Antibody recognition of an ArsR family regulator from Natronorubrum

The surface covered by this antibody Fv was a mostly helical face of its target, an ArsR family transcriptional regulator from Natronorubrum. Basic residues lay toward one end, an aspartate toward the other, and aromatic and aliphatic side chains ran along it. All structures and outcomes described here were computed, and none was tested in the laboratory.

Target: MASIHDNLFTALADPERRQILFDLADEPDSVNIDSPPDTIANGGNERFKRYHVHLPMLDDYGFINWYPNANAIESGPQFDEIMPVLEVLVDHRKTFPATSL

Starting design: VH: EVQLQESGPSLVKPSQTLSLTCSVTGDFNPEDVWSWIRKFPGNKLEYMGYIDYEDDTNYHPSLKSRISITRDTSKNQHYLQLSSVTTEDTATYYCANNPFEYWGEGTLVTVSA VL: DIVLTQSPATLSVTPGDSVSLSCRASQSVGALLHWYQQKSHESPRLLIKYASIRVSGIPSRFSGSGSGTDFTLSINSVETEDFGMYFCQQSDELPLTFGGGTKLEIK

Computed backbone of the complex, before any changes:
């Protein structure tokens, strides 16, 4: 299996997965996510990827616990291990080029 | 566990509309997408499209003018309609609740005069 | 549409052999590549998701690797129940697409 850090960088390679992890880093006790915003111009592809790609991947990595029937997520058992990296990225979000995050 | 079963006619004449039903039972995620896939003679698989829990659909571009996927949540059923069929639409049709994990048993539909 | 090219088209082996099946994508799909097995008269069965994650209940002799455009499904010590068709599928872009398949058959 890839290391937790390899999994983290794989997870961070997508804007929606980054946003999910950053939201949890900002509010670690968050337990609900509404449906993701549709990218209306793309005809709902983002909703498909959220529920069939992004949430399952983050759950498999242990970064979230995903409760599909309740439409909810919370930080997972590996979240404390990745939190230090996420905090650095969140704390310095404003210093990145606008297209980076 | 989730179980899916396709039903509908096994023989359809050219120019008619192919109509299939997928019945879903078990402990499924209500926010899943519901997909239709077909397998042609010669083992070629084609993902036809999906409908999601908000009734938004996405269809393969080659089928957009002929395909409709709908659902009835009170019956836990999803429906495929493919209009103006030809013999090239002969295939085994599958429904899938989660295209990564659960598939129906498949139903062979033959388009023949 | 993302084209997935599987090779070889047919692979003839004796039970006990170890084999590798290739899937190449026409553009990067990251890790969003999945593998299915389909035996005669059965529905497809998901084996590997996200290139390398074995689905619960799939024997450990199956493994997946790769990212980007080049992916491999490996079967260590083929058993008689493993013969059949193997398909890769990408979920990076709509429309979702499948590879043409590799037939694993007894030598």
């Amino acid at each position: 299996m890839a290391s937790i850090h390899d999994n983290l960088f794989t997870a961070l390679a997508d804007p929606e997965r980054r946003q999910i992890l950053f939201d949890l880093a900002d509010e670690p006790d968050s337990v609900n996510i509404d449906s993701p915003p549709d990218t209306i111009a793309n005809g709902g592809n983002e909703r498909f990827k959220r529920y069939h790609v992004h949430l399952p991947m983050l759950d498999d990595y242990g970064f979230i616990n995903w409760y599909p029937n309740a439409n909810a997520i919370e930080s997972g058992p590996q979240f404390d291990e990745i939190m230090p990296v996420l905090e650095v990225l969140v704390d310095h979000r404003k210093t990145f080029p606008a297209t980076s995050l | 566990e989730v179980q899916l079963q396709e039903s509908g006619p096994s023989l359809v004449k050219p120019s008619q509309t192919l109509s299939l039903t997928c019945s879903v039972t078990g402990d499924f995620n209500p926010e899943d997408v519901w997909s239709w896939i077909r397998k042609f003679p010669g083992n070629k698989l084609e993902y036809m499209g999906y409908i999601d829990y908000e009734d938004d659909t996405n269809y393969h571009p080659s089928l957009k003018s002929r395909i409709s996927i709908t659902r009835d949540t009170s019956k836990n059923q999803h429906y495929l309609q493919l209009s103006s069929v030809t013999t090239e639409d002969t295939a085994t049709y599958y429904c899938a609740n989660n295209p990564f994990e659960y598939w129906g048993e498949g139903t062979l539909v033959t388009v023949s005069a | 549409d993302i084209v997935l090219t599987q090779s070889p088209a047919t692979l003839s082996v004796t039970p006990g052999d170890s084999v590798s099946l290739s899937c190449r994508a026409s553009q990067s799909v990251g890790a969003l590549l999945h593998w299915y097995q389909q035996k005669s008269h059965e529905s497809p069965r998901l084996l590997i998701k996200y290139a390398s994650i074995r689905v619960s209940g799939i024997p450990s002799r199956f493994s997946g690797s790769g990212s980007g455009t080049d992916f491999t499904l490996s079967i260590n010590s083929v058993e008689t129940e493993d013969f059949g068709m193997y398909f890769c599928q990408q979920s990076d872009e709509l429309p979702l697409t499948f590879g043409g398949g590799t037939k694993l058959e007894i030598k």

Residues are numbered sequentially along each chain, not by an antibody convention. Binder residues are marked VH or VL, and all others belong to the target.

At the start, VH Asp52 and VH Asp56 formed salt bridges with Arg47, VL Asp92 with Lys49, and VL Lys49 with Asp60. Both chains packed against Phe48, while VH met His52. Each variant was compared with its parent, the best design up to that point.

1. With lysine in place of VH Glu31, predicted binding was stronger. The glutamate, in CDR-H1, had only grazed Tyr51 and Asn71, whereas the lysine packed against Tyr51 and made a backbone hydrogen bond to His52. Neighbouring VH Pro30 also gained contact with Pro68. Lysine's long aliphatic stem may have suited the tyrosine ring and helped to seat the loop. The mutation was carried forward.

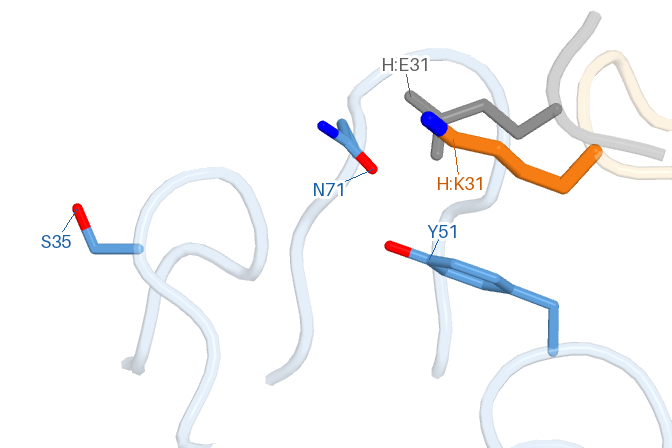
Lysine (orange) in place of VH Glu31 (gray), with target residues Ser35, Tyr51 and Asn71 in blue. These views use one predicted model apiece and draw its polar contacts as dashes; a bond that most other predictions lack is treated as absent in the text.

2. Glutamate in place of both VH Lys31 and VH Asp56 was expected to give a much weaker binder. The parent's lysine had engaged Tyr51 and His52, and its CDR-H2 aspartate had paired with Arg47. The variant could not be placed reliably on the target, so its contacts were unknown. Undoing the previous gain probably explained part of the loss, and the longer acid may have fitted Arg47 less well.

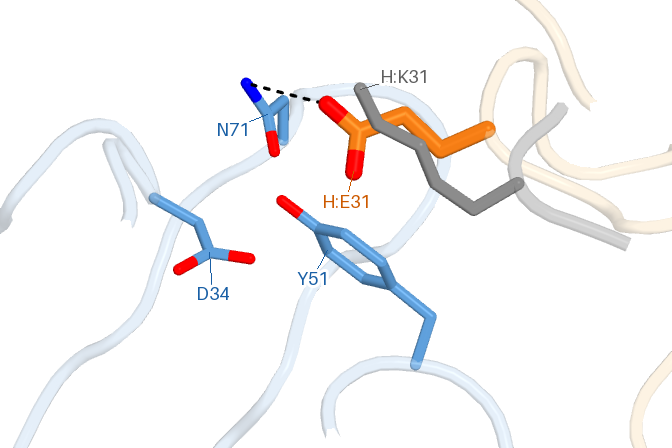
Glutamate in place of VH Lys31, with target residues Asp34, Tyr51 and Asn71.

3. Phenylalanine in place of VH Asp32, with valine in place of VL Leu96, left predicted binding about the same. The new CDR-H1 ring lay against His52 and Trp66, where the aspartate had only brushed His52, and the CDR-L3 valine kept leucine's contact with Phe48. However, VH Lys31 lost its backbone hydrogen bond to His52, which may have offset the added packing. Neither mutation was kept.

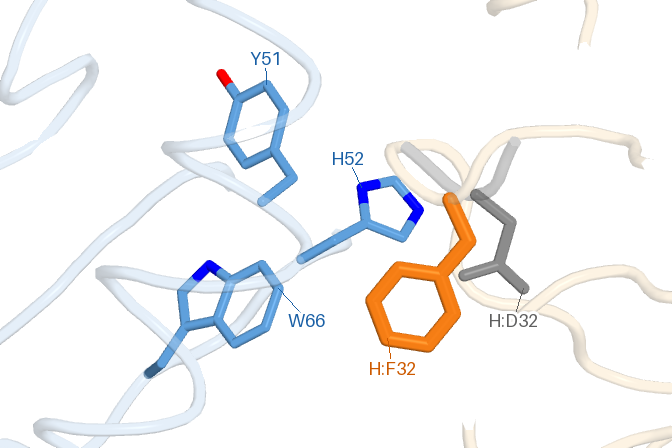
Phenylalanine in place of VH Asp32, with target residues Tyr51, His52 and Trp66.

4. A variant with threonine in place of VL Tyr50 was expected to bind about as well as the parent. This CDR-L2 tyrosine had spanned Pro56, Met57 and Asp60, while the smaller threonine reached only Met57. The ring's broader packing apparently added little in this parent, which remained the best design.

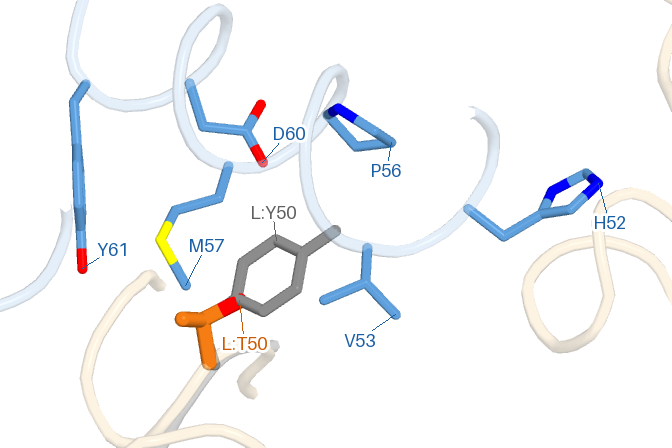
Threonine in place of VL Tyr50, with target residues including Pro56, Met57 and Asp60.

5. Predicted binding was much weaker with lysine in place of VL Tyr50 and leucine in place of VL Ile53. In the parent's CDR-L2, the tyrosine had covered Pro56, Met57 and Asp60, and the isoleucine had rested on Tyr61. A lysine near Asp60 might seem complementary, but no dependable arrangement of the complex emerged, so contacts could not explain the loss. The pair was discarded.

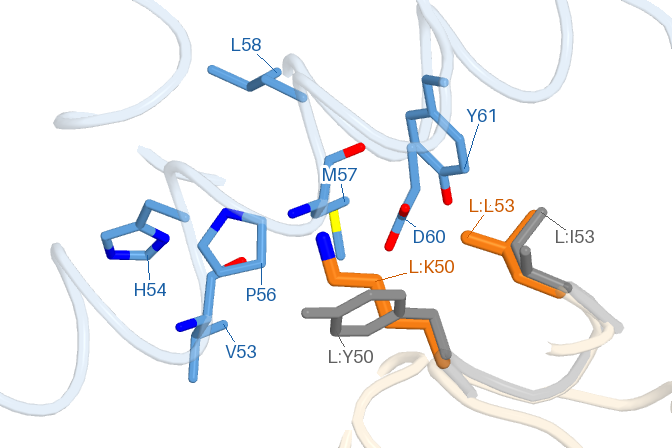
Lysine in place of VL Tyr50 and leucine in place of VL Ile53, superimposed on the parent's pose near target residues Pro56, Met57, Asp60 and Tyr61.

6. Tryptophan in place of VH Pro30, together with arginine in place of VL Ala31, made predicted binding weaker. The proline had sat against Pro68 and Asn69, and the CDR-L1 alanine had scarcely reached Thr10. The variant's position on the target was uncertain. Either larger side chain could have been hard to accommodate, or CDR-H1 could have loosened without its proline. The parent was retained.

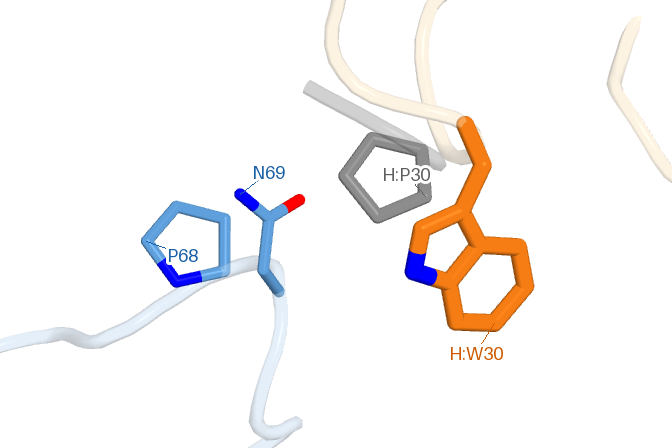
Tryptophan in place of VH Pro30, with target residues Pro68 and Asn69.

7. Phenylalanine in place of VH Val33 and histidine in place of VL Ile53 were expected to make a much stronger binder. The CDR-H1 valine had contacted Phe48 and His52, with a backbone hydrogen bond to the latter. Phenylalanine instead lay against Arg47 and Phe48, both plausible partners for an aromatic face. The histidine kept isoleucine's contact with Tyr61 and added Asp60. Nearby, VL Tyr50 left Pro56, packed against Tyr61 and gained a hydrogen bond to Asp60, while VL Lys49 lost its packing with Asp60 but kept the salt bridge. The gain could not be assigned to either mutation alone, and both entered the new parent.

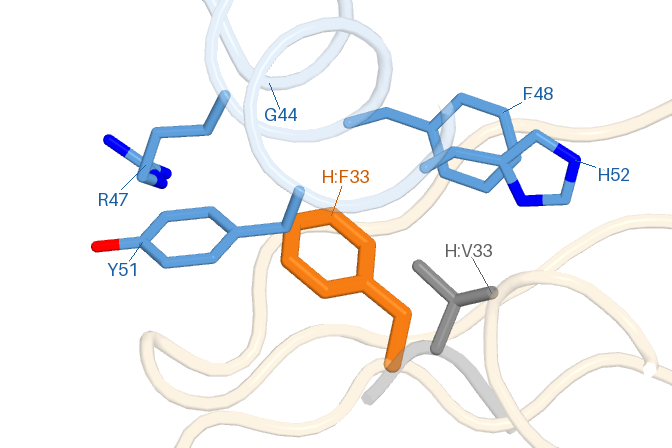
Phenylalanine in place of VH Val33, with target residues including Arg47, Phe48 and His52.

8. With glutamate in place of VL Tyr50 and methionine in place of VL Arg54, predicted binding was much weaker. The tyrosine had packed against Met57, Asp60 and Tyr61, and had hydrogen-bonded to Asp60 and the Met57 backbone. Glutamate instead put a negative charge beside Asp60. Neither residue at VL position 54 made lasting target contact, so repulsion and loss of the ring were the likelier causes. Both mutations were dropped.

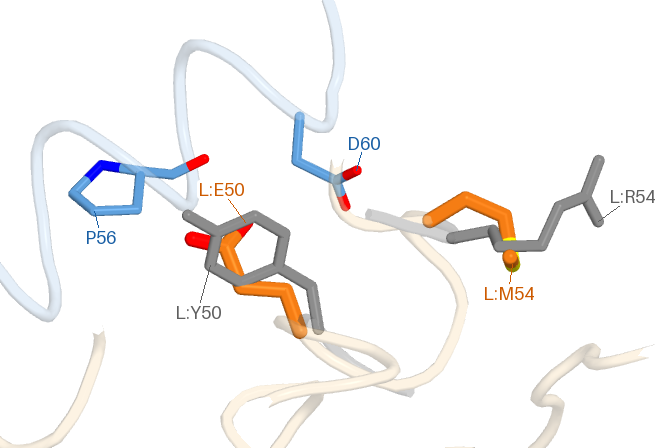
Glutamate in place of VL Tyr50 and methionine in place of VL Arg54, with target residues Pro56 and Asp60 and the parent superimposed on the variant's pose.

9. A weaker binder was predicted for tyrosine in place of VH Phe33 combined with tryptophan in place of VL Ser91. The tyrosine kept Phe48 but exchanged Arg47 for His52. In CDR-L3, serine had lightly touched Lys49 and Val53, whereas tryptophan also packed against Phe48 and His52. The new rings may have competed for the same patch, although their effects were not separated. The parent stood.

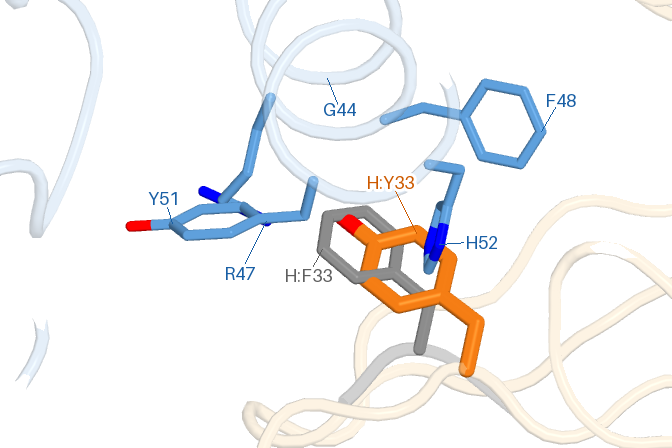
Tyrosine in place of VH Phe33, with target residues including Arg47, Phe48 and His52.

10. Histidine in place of VL Lys49 made predicted binding much weaker. This framework lysine had formed a salt bridge with Asp60, which the shorter, mostly neutral histidine hardly reached. VL Tyr50 regained Pro56 but lost Tyr61 and its hydrogen bond to Asp60, and VH Pro30 lost Asn69. A new hydrogen bond from VL His53 to Asp60 evidently did not compensate. The lysine, which was retained, seemed both to supply charge and to support neighbouring contacts.

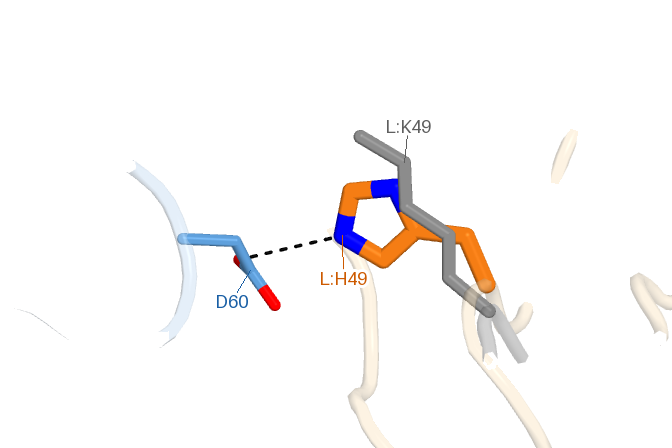
Histidine in place of VL Lys49, with target residue Asp60.

11. The variant carrying phenylalanine in place of VH Lys31 and aspartate in place of VH Asn98 was expected to be a much weaker binder. In this parent the lysine lay against Asn71, and phenylalanine kept that contact while adding Asn69. The CDR-H3 asparagine had packed against His52 and hydrogen-bonded to the Tyr51 backbone, but aspartate only skimmed His52. Trading an amide donor for a charged acceptor may have been the costly step, though it was not tested alone. Neither mutation was adopted.

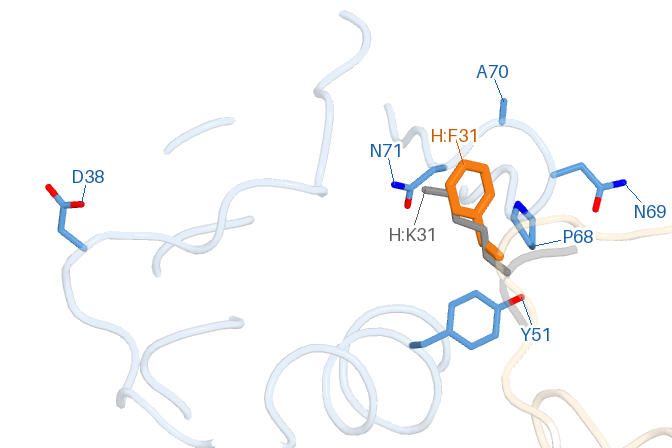
Phenylalanine in place of VH Lys31, with target residues including Tyr51, Asn69 and Asn71.

12. Predicted binding was much weaker with isoleucine in place of VL Tyr50. Isoleucine still packed against Met57 and Tyr61, but lost contact with Asp60 and made none of tyrosine's hydrogen bonds. Elsewhere, VL Leu94 lost contact with Phe48. Threonine had been tolerated in a parent whose tyrosine lacked those hydrogen bonds, suggesting that the position became more demanding once they formed. Tyrosine stayed.

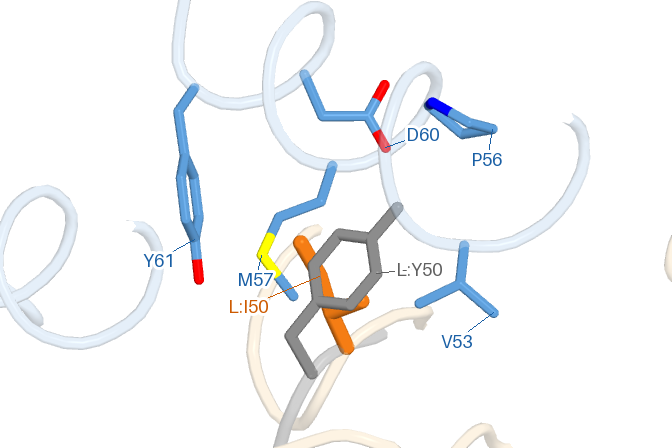
Isoleucine in place of VL Tyr50, with target residues including Met57, Asp60 and Tyr61.

13. Phenylalanine in place of VH Tyr53, paired with serine in place of VH Asn98, gave stronger predicted binding. The CDR-H2 ring packed against Arg47 and Tyr51 with or without its hydroxyl. Serine preserved asparagine's packing against His52 and hydrogen-bonded to that residue instead of the Tyr51 backbone. VH Lys31 also gained contact with Trp66. A small, neutral hydroxyl may have suited His52, but the mutations were tested only together. Both were carried forward.

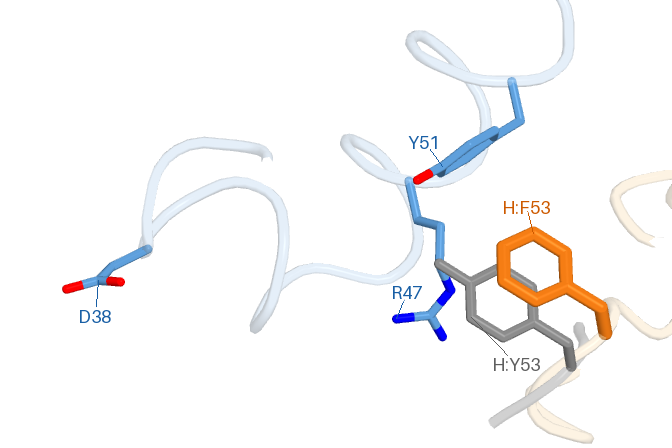
Phenylalanine in place of VH Tyr53, with target residues Asp38, Arg47 and Tyr51.

14. With glutamine in place of VH Phe33 and aspartate in place of VH Phe100, predicted binding was essentially unchanged. Glutamine gave up the ring's packing against Arg47 and Phe48 for glancing contact with Phe48 and His52. In CDR-H3, phenylalanine had rested on His52, whereas aspartate found no consistent partner. The contacts did not explain why these losses were tolerated, and the parent was kept.

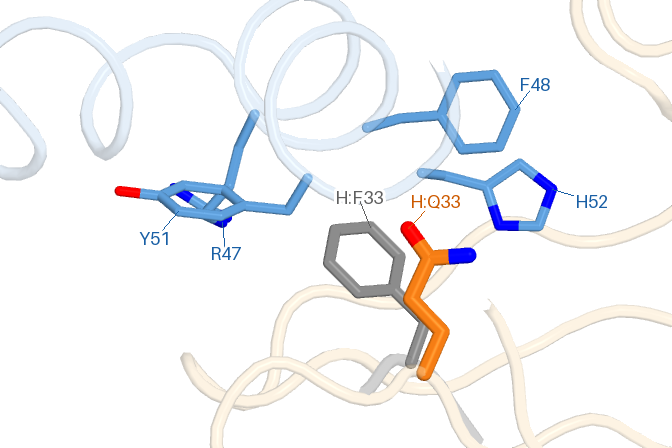
Glutamine in place of VH Phe33, with target residues Arg47, Phe48, Tyr51 and His52.

15. Isoleucine in place of VL Tyr50, now in the updated parent, was again expected to give a much weaker binder. Packing against Met57 and Tyr61 survived, but the hydrogen bonds to Asp60 and the Met57 backbone did not. VL Lys49 gained packing against Asp60 without rescuing the variant. Hydrophobic contact alone again seemed insufficient, and the mutation was rejected.

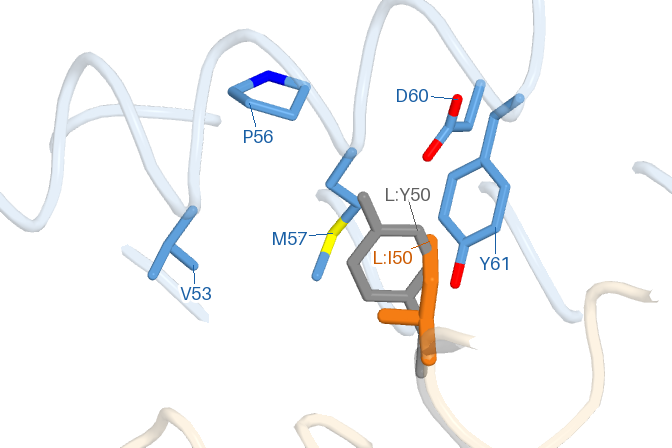
Isoleucine in place of VL Tyr50, with target residues including Pro56, Met57, Asp60 and Tyr61.

Variant 13 was the best design overall, differing from the start by VH Lys31, VH Phe33, VH Phe53, VH Ser98 and VL His53. Its interface was modelled with confidence, and its predicted binding was much stronger than that of the starting design.

Final design: VH: EVQLQESGPSLVKPSQTLSLTCSVTGDFNPKDFWSWIRKFPGNKLEYMGYIDFEDDTNYHPSLKSRISITRDTSKNQHYLQLSSVTTEDTATYYCANSPFEYWGEGTLVTVSA VL: DIVLTQSPATLSVTPGDSVSLSCRASQSVGALLHWYQQKSHESPRLLIKYASHRVSGIPSRFSGSGSGTDFTLSINSVETEDFGMYFCQQSDELPLTFGGGTKLEIK

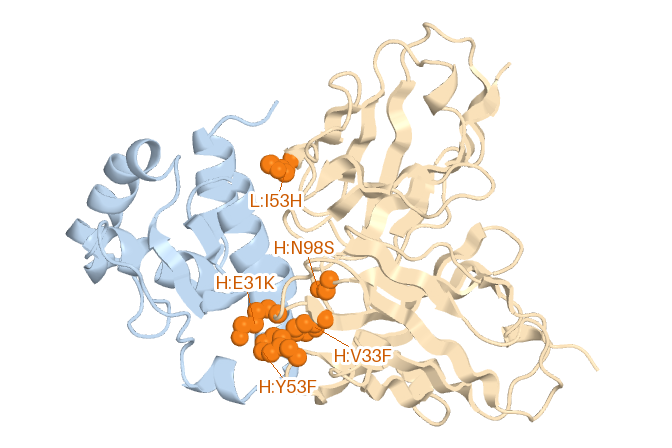
The final complex, with the target pale blue, the binder pale orange and the side chains that differ from the start as orange spheres.

Against this target, the predictions most clearly favored a charged and hydrogen-bonding setting for Asp60: a lysine at VL 49 for the salt bridge, and a tyrosine at VL 50 that also packed against Met57 and Tyr61. VL His53 lay alongside them in the best design. Toward the other end, VH Asp52 and VH Asp56 paired with Arg47, and VL Asp92 with Lys49, although none was tested alone.

In between, the predictions favored lysine over glutamate at VH 31, near Tyr51. As parts of paired mutations, they also favored a small, neutral hydrogen-bonding residue at VH 98 for His52, and phenylalanines at VH 33 and VH 53 around Arg47, though the ring at VH 33 did not appear indispensable. They disfavored an acid beside Asp60 and the loss of that residue's salt bridge or hydrogen bond. Less certainly, they disfavored an acid at VH 98 and additional bulky rings around Phe48 and His52.